# Side-chain choices in a minibinder for a bacterial UPF0175 protein

The surface covered by this binder belongs to a bacterial UPF0175 family protein. It consists mainly of an N-terminal strand, the loop that follows and a neighbouring helical face. The 83-residue minibinder pairs a strand with each edge of the target strand and lays its helix against the helical face.

Target sequence: MQITMDIPEYFGLDKTKPEIVSTLKLYAALALFQAGKLSAGAATELAGVDRYTFMAECKKHDIPTINYTPEDLEAELADFRLAC

Starting binder: GRRVRARVRAEDENGNFVEVEYEFEIEAEPEPPPEGILTITEPPPSPSDALAFARALLIVILERARRRGIRIRRIRQRIRIHQ

Backbone model:
Amino acid sequence: MQITMDIPEYFGLDKTKPEIVSTLKLYAALALFQAGKLSAGAATELAGVDRYTFMAECKKHDIPTINYTPEDLEAELADFRLAC
Amino acid sequence: GRRVRARVRAEDENGNFVEVEYEFEIEAEPEPPPEGILTITEPPPSPSDALAFARALLIVILERARRRGIRIRRIRQRIRIHQ
């Protein structure tokens, strides 16, 4: 199994690819842990950090939606979901 | 307005998948923007992780757009699930 992420180079992320991969793993791990879908151990493994570092990141971050509240984003996205 | 797309797709060996696509409508005057796509492939824990990675990707793109002064006029998301 594999995740493929196609990211437009328009945003200039190609120059920082290793940093972007690490950040994506951390943010995904935080989101899954906060949603109760991963244990703390599994989330720290996904994030690639030790448990103390992961807990510190949990305290520092709600995962931000910079230009939208979660409610606003969900309202915008409701029309495109597939019911399979 | 220019439209650019980002995609996250998680697929298992049986062809089951979850795919999330974002379309960004950009309010920028065209300087010659990069036109390529950066593809990242990682071994995932499960297809359901695609949504978490898609949310993470959206956040990273929005943070970078703010730093670069890129004005995003509209974001659309499409989610496809096949089992």

All structures and outcomes here come from computational prediction, and none has been confirmed by experiment. Each round mutates the parent sequence, meaning the best design so far, and only a variant that ranks higher replaces it.

## Round 1: F53T

F53, in the binder helix, sits among target I3, M5, K25, A28 and L46. With threonine here, the design ranks far lower, and no reliable complex is predicted. The ring probably fills a hydrophobic space between the target's strand and helices that a small polar side chain cannot.

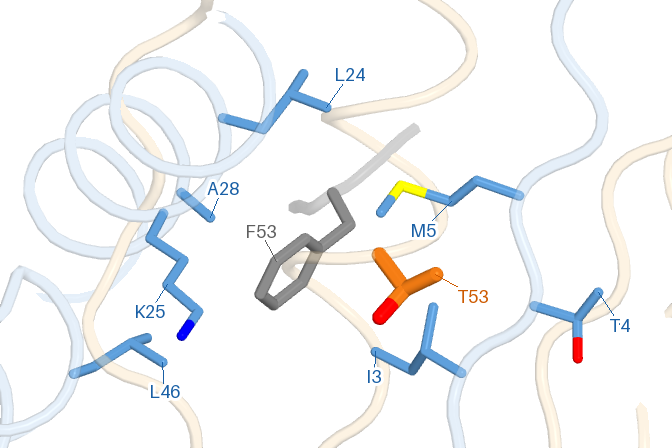
F53T overlaid on the parent pose, with the old side chain in gray, the new one in orange and target residues including I3, M5, K25 and A28 in blue. These views use one predicted model apiece and draw its polar contacts as dashes; the text counts only contacts that most of the models share.

## Round 2: A52L

A52L enlarges a helix residue that touches target A28 and L32. The variant ranks lower. Leucine keeps only the L32 contact, suggesting that alanine lets the helices sit closer together.

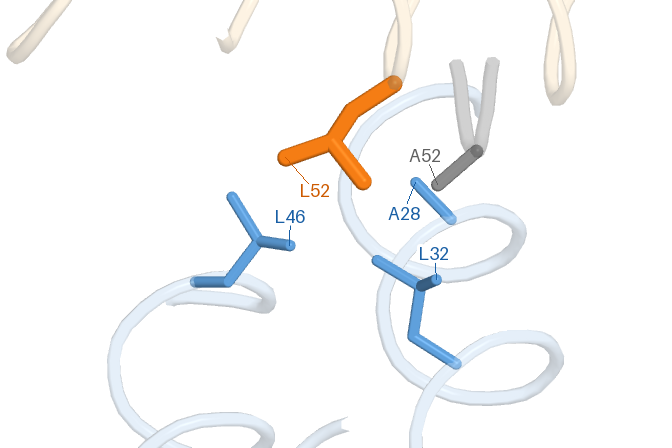
A52L beside target A28, L32 and L46.

## Round 3: A56R

One turn along, binder A56 rests against target L24, Y27 and A28. A56R is predicted to be severely damaging, leaving the binder's placement uncertain. A long, charged side chain probably cannot fit this close, nonpolar junction.

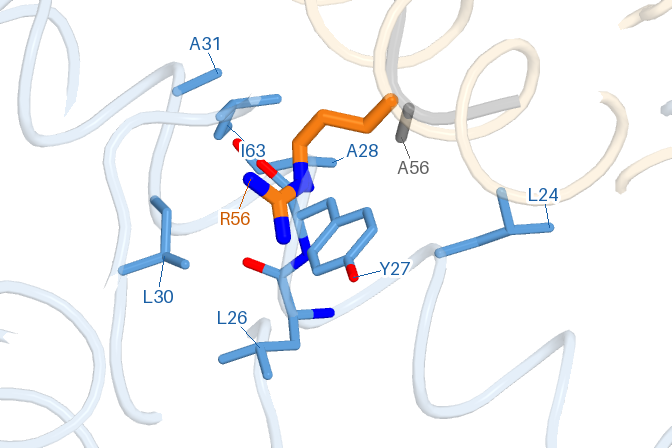
A56R overlaid on the parent pose, near target L24, Y27 and A28.

## Round 4: D49Y

D49Y replaces a helix aspartate that only grazes target I3 and L32. The variant ranks higher and becomes the parent sequence. Tyrosine lies against target L32 and L46, plausibly covering a hydrophobic patch that a short, charged side chain suits poorly.

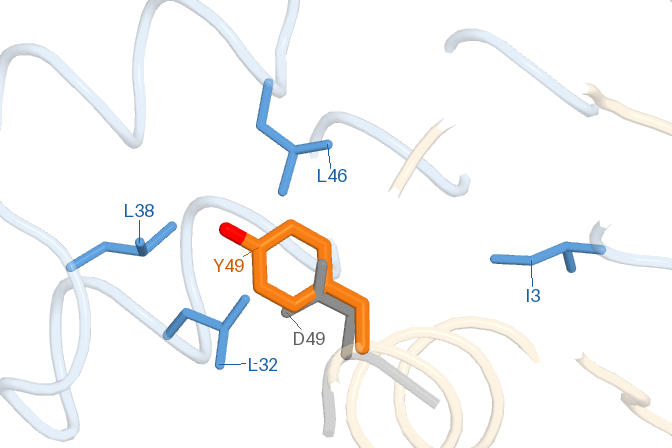
D49Y with target I3, L32, L38 and L46.

## Round 5: R64A and R76V

Binder R64, in the helix, contacts target F11 and L13 and forms a salt bridge with D14. Binder R76, in the fourth strand, has no consistent partner on the target. Together, R64A and R76V are predicted to be advantageous, and both are carried forward.

Alanine keeps the two hydrophobic contacts without the salt bridge, valine makes no lasting contact, and binder T41 gains a hydrogen bond to target T4. A methyl group may be enough against this target loop, but neither mutation can be credited alone.

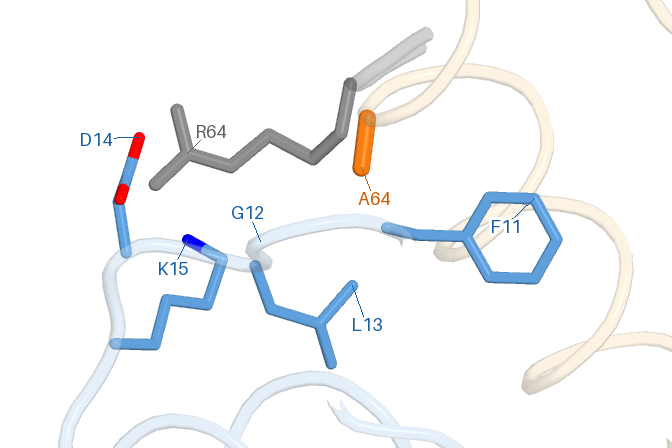
R64A beside target F11, L13 and D14.

## Round 6: I61Y

I61Y puts an aromatic ring at a helix position that touches target F11. The design ranks far lower. Tyrosine reaches target I7, P8 and F11 and hydrogen-bonds to the P8 backbone, but the binder shifts and its first strand loses contacts with target I3 and P8. The ring seems to make room for itself at the expense of the wider fit.

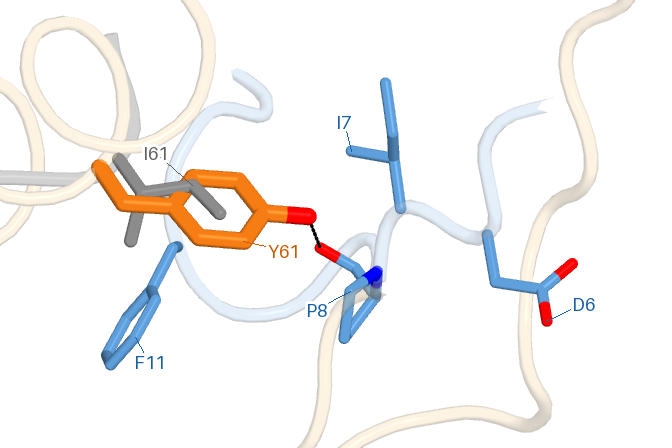
I61Y with target I7, P8 and F11.

## Round 7: A6I

Binder A6, in the first strand, meets target P8. Isoleucine here ranks lower. It still touches P8, but binder V8 and I26 lose target I3 and F11, respectively, while the helix gains contacts. The extra bulk may disturb the seating of the sheet.

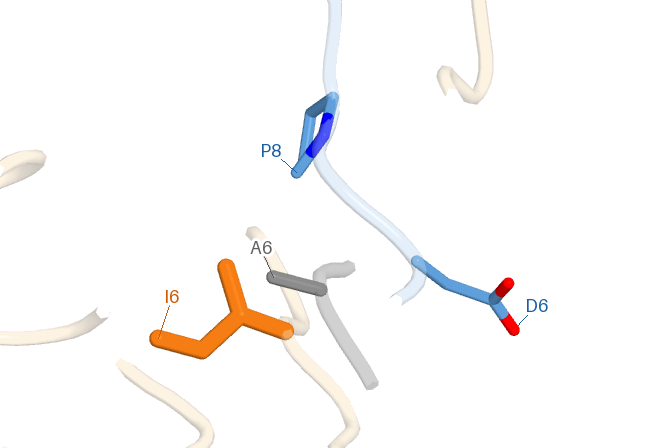
A6I near target D6 and P8.

## Round 8: R55E

R55E reverses the charge of a helix residue that brushes target I66 and Y68. The mutation is predicted to be tolerated, and the parent sequence stays. Glutamate only skims target A31, and although a few contacts lapse elsewhere, charge appears to matter little here.

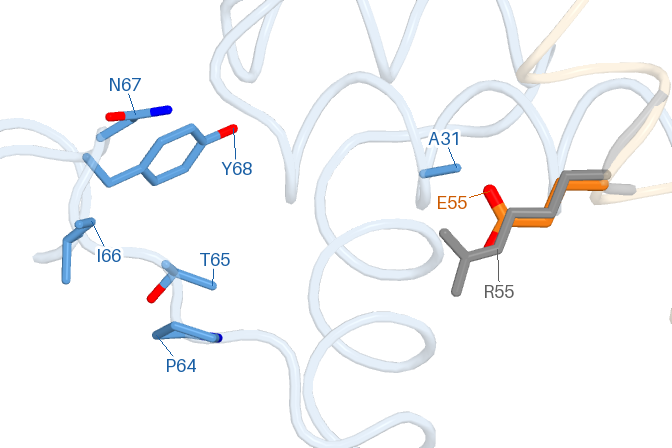
R55E with target A31, I66 and Y68.

## Round 9: R73I

Binder R73, in the fourth strand, makes no persistent target contact. R73I leaves the ranking about level. Isoleucine finds no partner either, which probably explains the indifference.

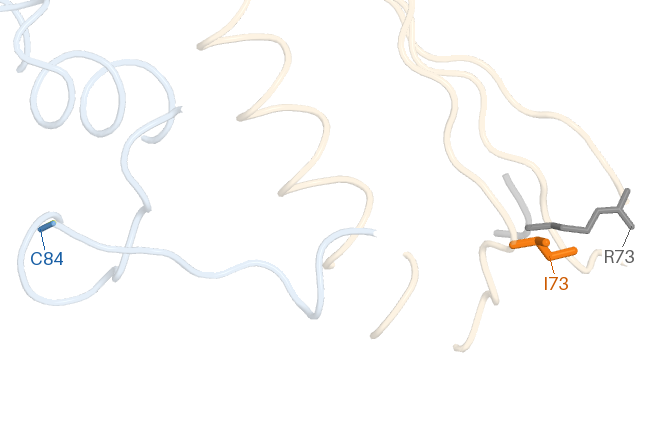
R73I with target C84.

## Round 10: R7G and L57F

Binder R7 pairs its backbone with target D6 and adds packing and a salt bridge, while L57 in the binder helix touches target I7 and L24. Combining R7G with L57F ranks lower. Glycine retains only the backbone bond, and phenylalanine contacts target M5 and I7. The lost salt bridge, a more flexible strand or the larger ring could each be responsible.

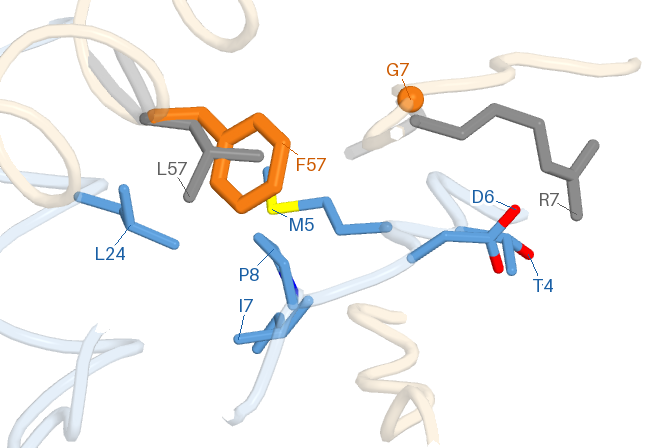
L57F and R7G around target M5, D6, I7 and L24.

## Round 11: E11R

E11R changes a first-strand residue whose backbone hydrogen-bonds to target Q2. The rank is essentially unchanged. Arginine preserves that bond, consistent with an interaction that needs no particular side-chain charge.

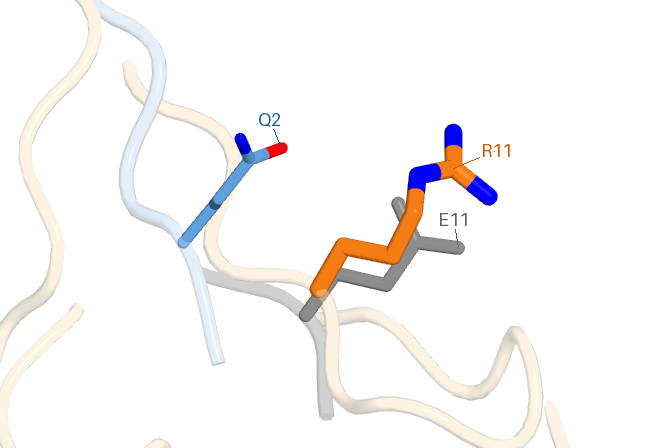
E11R beside target Q2.

## Round 12: I40M

Binder I40, in the third strand, pairs its backbone with target M5 and nestles among M5, K17, I20 and V21. Methionine is predicted to be highly damaging, and no dependable binding mode emerges. Hydrophobicity alone seems insufficient: isoleucine's beta-branched shape probably both supports the strand and fits the pocket.

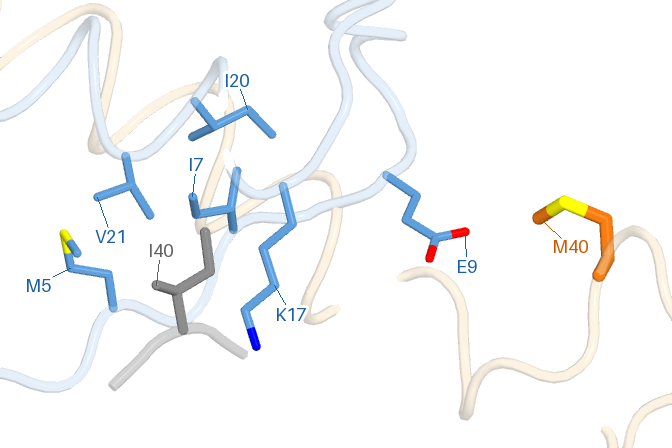
I40M overlaid on the parent pose, among target M5, K17, I20 and V21.

## Round 13: E42W and I72R

Binder E42, in the third strand, pairs with the target I3 backbone, touches V21 and forms a salt bridge with K25. Binder I72, in a loop, lightly meets target F11. With E42W and I72R, the design ranks lower. Tryptophan lies against target I3 and L46 without the backbone bond or salt bridge, and arginine has no stable contact. Losing those polar interactions is a plausible cause, though the two mutations are not separated.

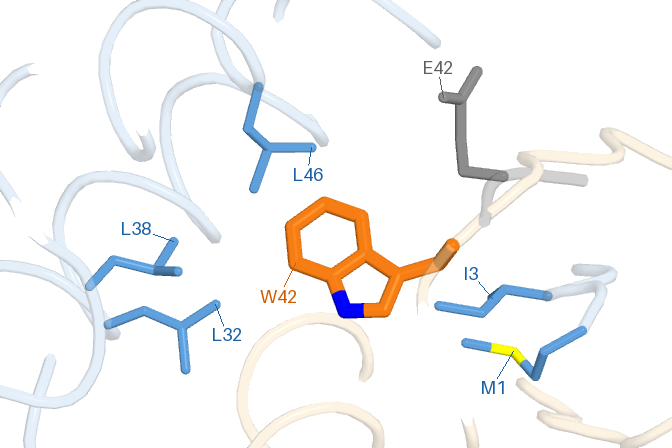
E42W near target I3 and L46, with the parent binder overlaid on the new pose.

## Round 14: V4W and G36F

Binder V4, in the first strand, contacts target P8, Y10 and F11, and binder G36, in a loop, makes a backbone bond to target E9. V4W with G36F ranks far lower. Tryptophan loses P8, while phenylalanine pairs with target I7 instead and reaches K17 and I20 in a shifted pose. Either ring, or both, may force the strands out of register.

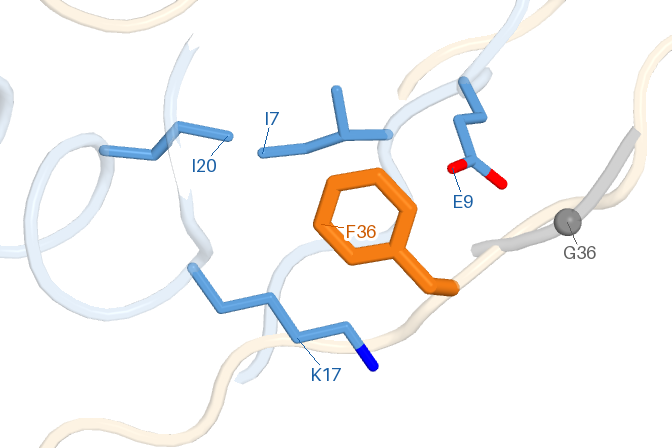
G36F among target I7, E9, K17 and I20, with the parent binder overlaid on the new pose.

## Round 15: E42K

E42K reverses the charge of the residue that bonds to the target I3 backbone and bridges to target K25. It is predicted to be strongly damaging. The binder moves, and lysine pairs with the target M1 backbone and touches L46. Both replacements at this position lose the salt bridge, and repulsion from target K25 may explain the larger penalty here.

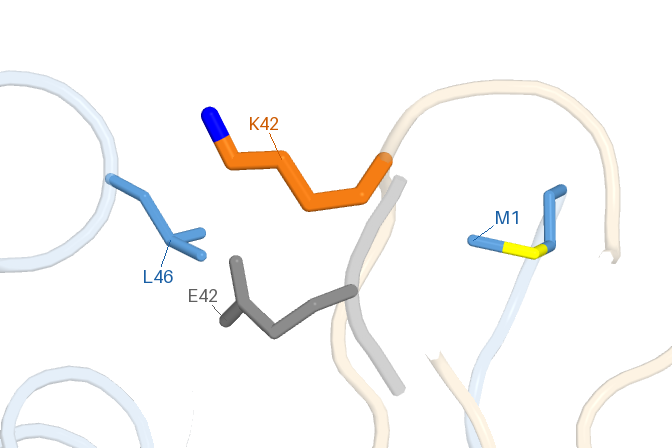
E42K near target M1 and L46, with the parent binder overlaid on the new pose.

## Round 16: P47L

Binder P47, at the start of the helix, rests on target M1. P47L ranks higher and joins the parent sequence. Leucine makes only marginal contact with M1, so the contacts do not explain the gain.

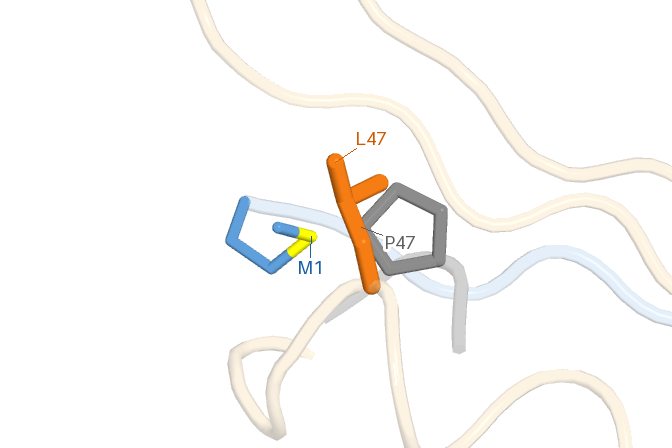
P47L beside target M1.

## Round 17: I40S

I40S places a small polar residue where isoleucine contacts target M5, K17, I20 and V21. This variant ranks far lower. Serine holds no steady contact, the pose changes, and binder G36 loses its backbone bond to target E9. Like methionine, serine lacks the branched hydrophobic shape that this site appears to need.

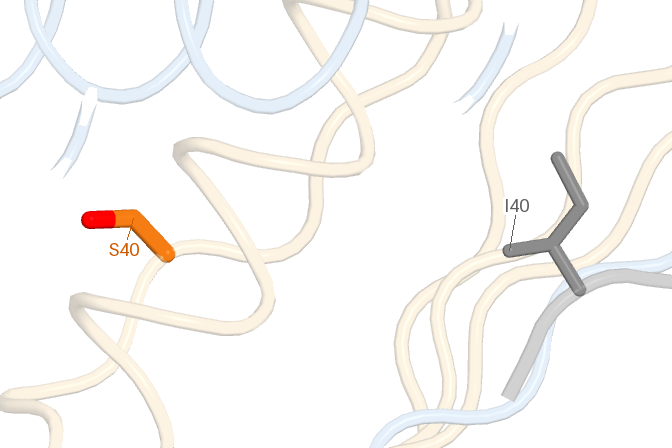
I40S, with the parent binder overlaid on the new pose.

## Round 18: E11N

E11N puts a short, neutral amide at the position paired with the target Q2 backbone. The mutation is predicted to be very damaging. The backbone bond survives, so the contacts offer no explanation. Since arginine is tolerated, asparagine's weaker preference for strands is a more plausible cause than the loss of negative charge.

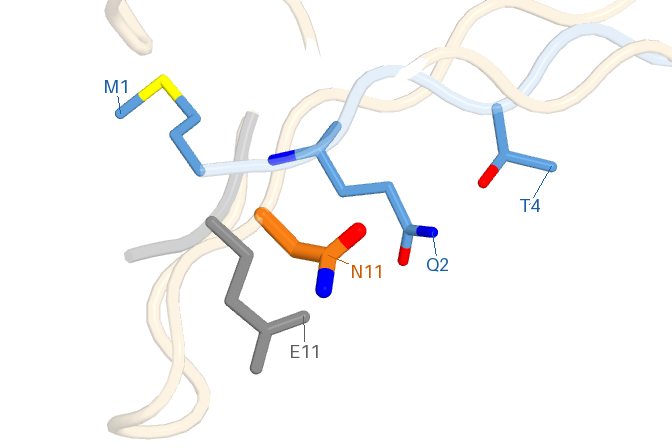
E11N with target M1, Q2 and T4.

## Round 19: R67S

Binder R67, late in the helix, hydrogen-bonds to the target L13 backbone. R67S ranks about the same and is not retained. That bond disappears, as does the salt bridge from binder R68 to target D14, while binder E63 gains contact with target Y27. These polar links at the rim appear dispensable.

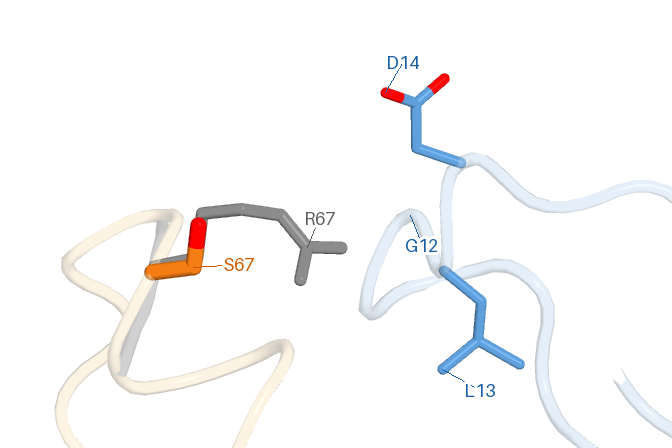
R67S near target G12, L13 and D14.

## What this target wants from a binder

The best design is the one from round 16. It carries P47L, D49Y, R64A and R76V, ranks far higher than the start and has a confidently predicted interface.

Final binder: GRRVRARVRAEDENGNFVEVEYEFEIEAEPEPPPEGILTITEPPPSLSYALAFARALLIVILEAARRRGIRIRRIVQRIRIHQ

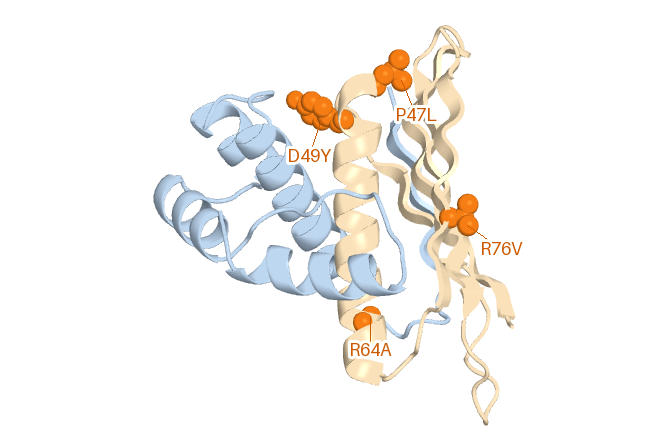
The final complex, with the target in pale blue, the binder in pale orange and side chains that differ from the start as orange spheres.

The predictions favor a binder that pairs in register with both edges of the target's N-terminal strand. On one edge, they favor a branched hydrophobic isoleucine at binder position 40 and a glutamate at 42 facing target K25. On the other, alanine is preferred to isoleucine at binder position 6, and position 11 accepts glutamate or arginine but fares badly with asparagine.

Along the binder helix, the favored pattern is aromatic at 49 and 53 and small at 52 and 56. Binder Y49 covers target L32, L38 and L46, binder F53 sits between the target's strand and helix, and the two alanines lie close to target A28. Binder I61 and A64 meet target F11, although A64 is tested only together with V76. Leucine is favored at binder position 47 for reasons that remain unclear, and positions 55, 67 and 73 tolerate the substitutions tried.

The predictions argue against shrinking binder F53, reshaping I40, putting a positive charge at 42, or adding bulk at 6, 52, 56, 61, or 4 and 36 together. A larger side chain can gain contacts of its own and still lower the ranking when the strand pairing shifts around it.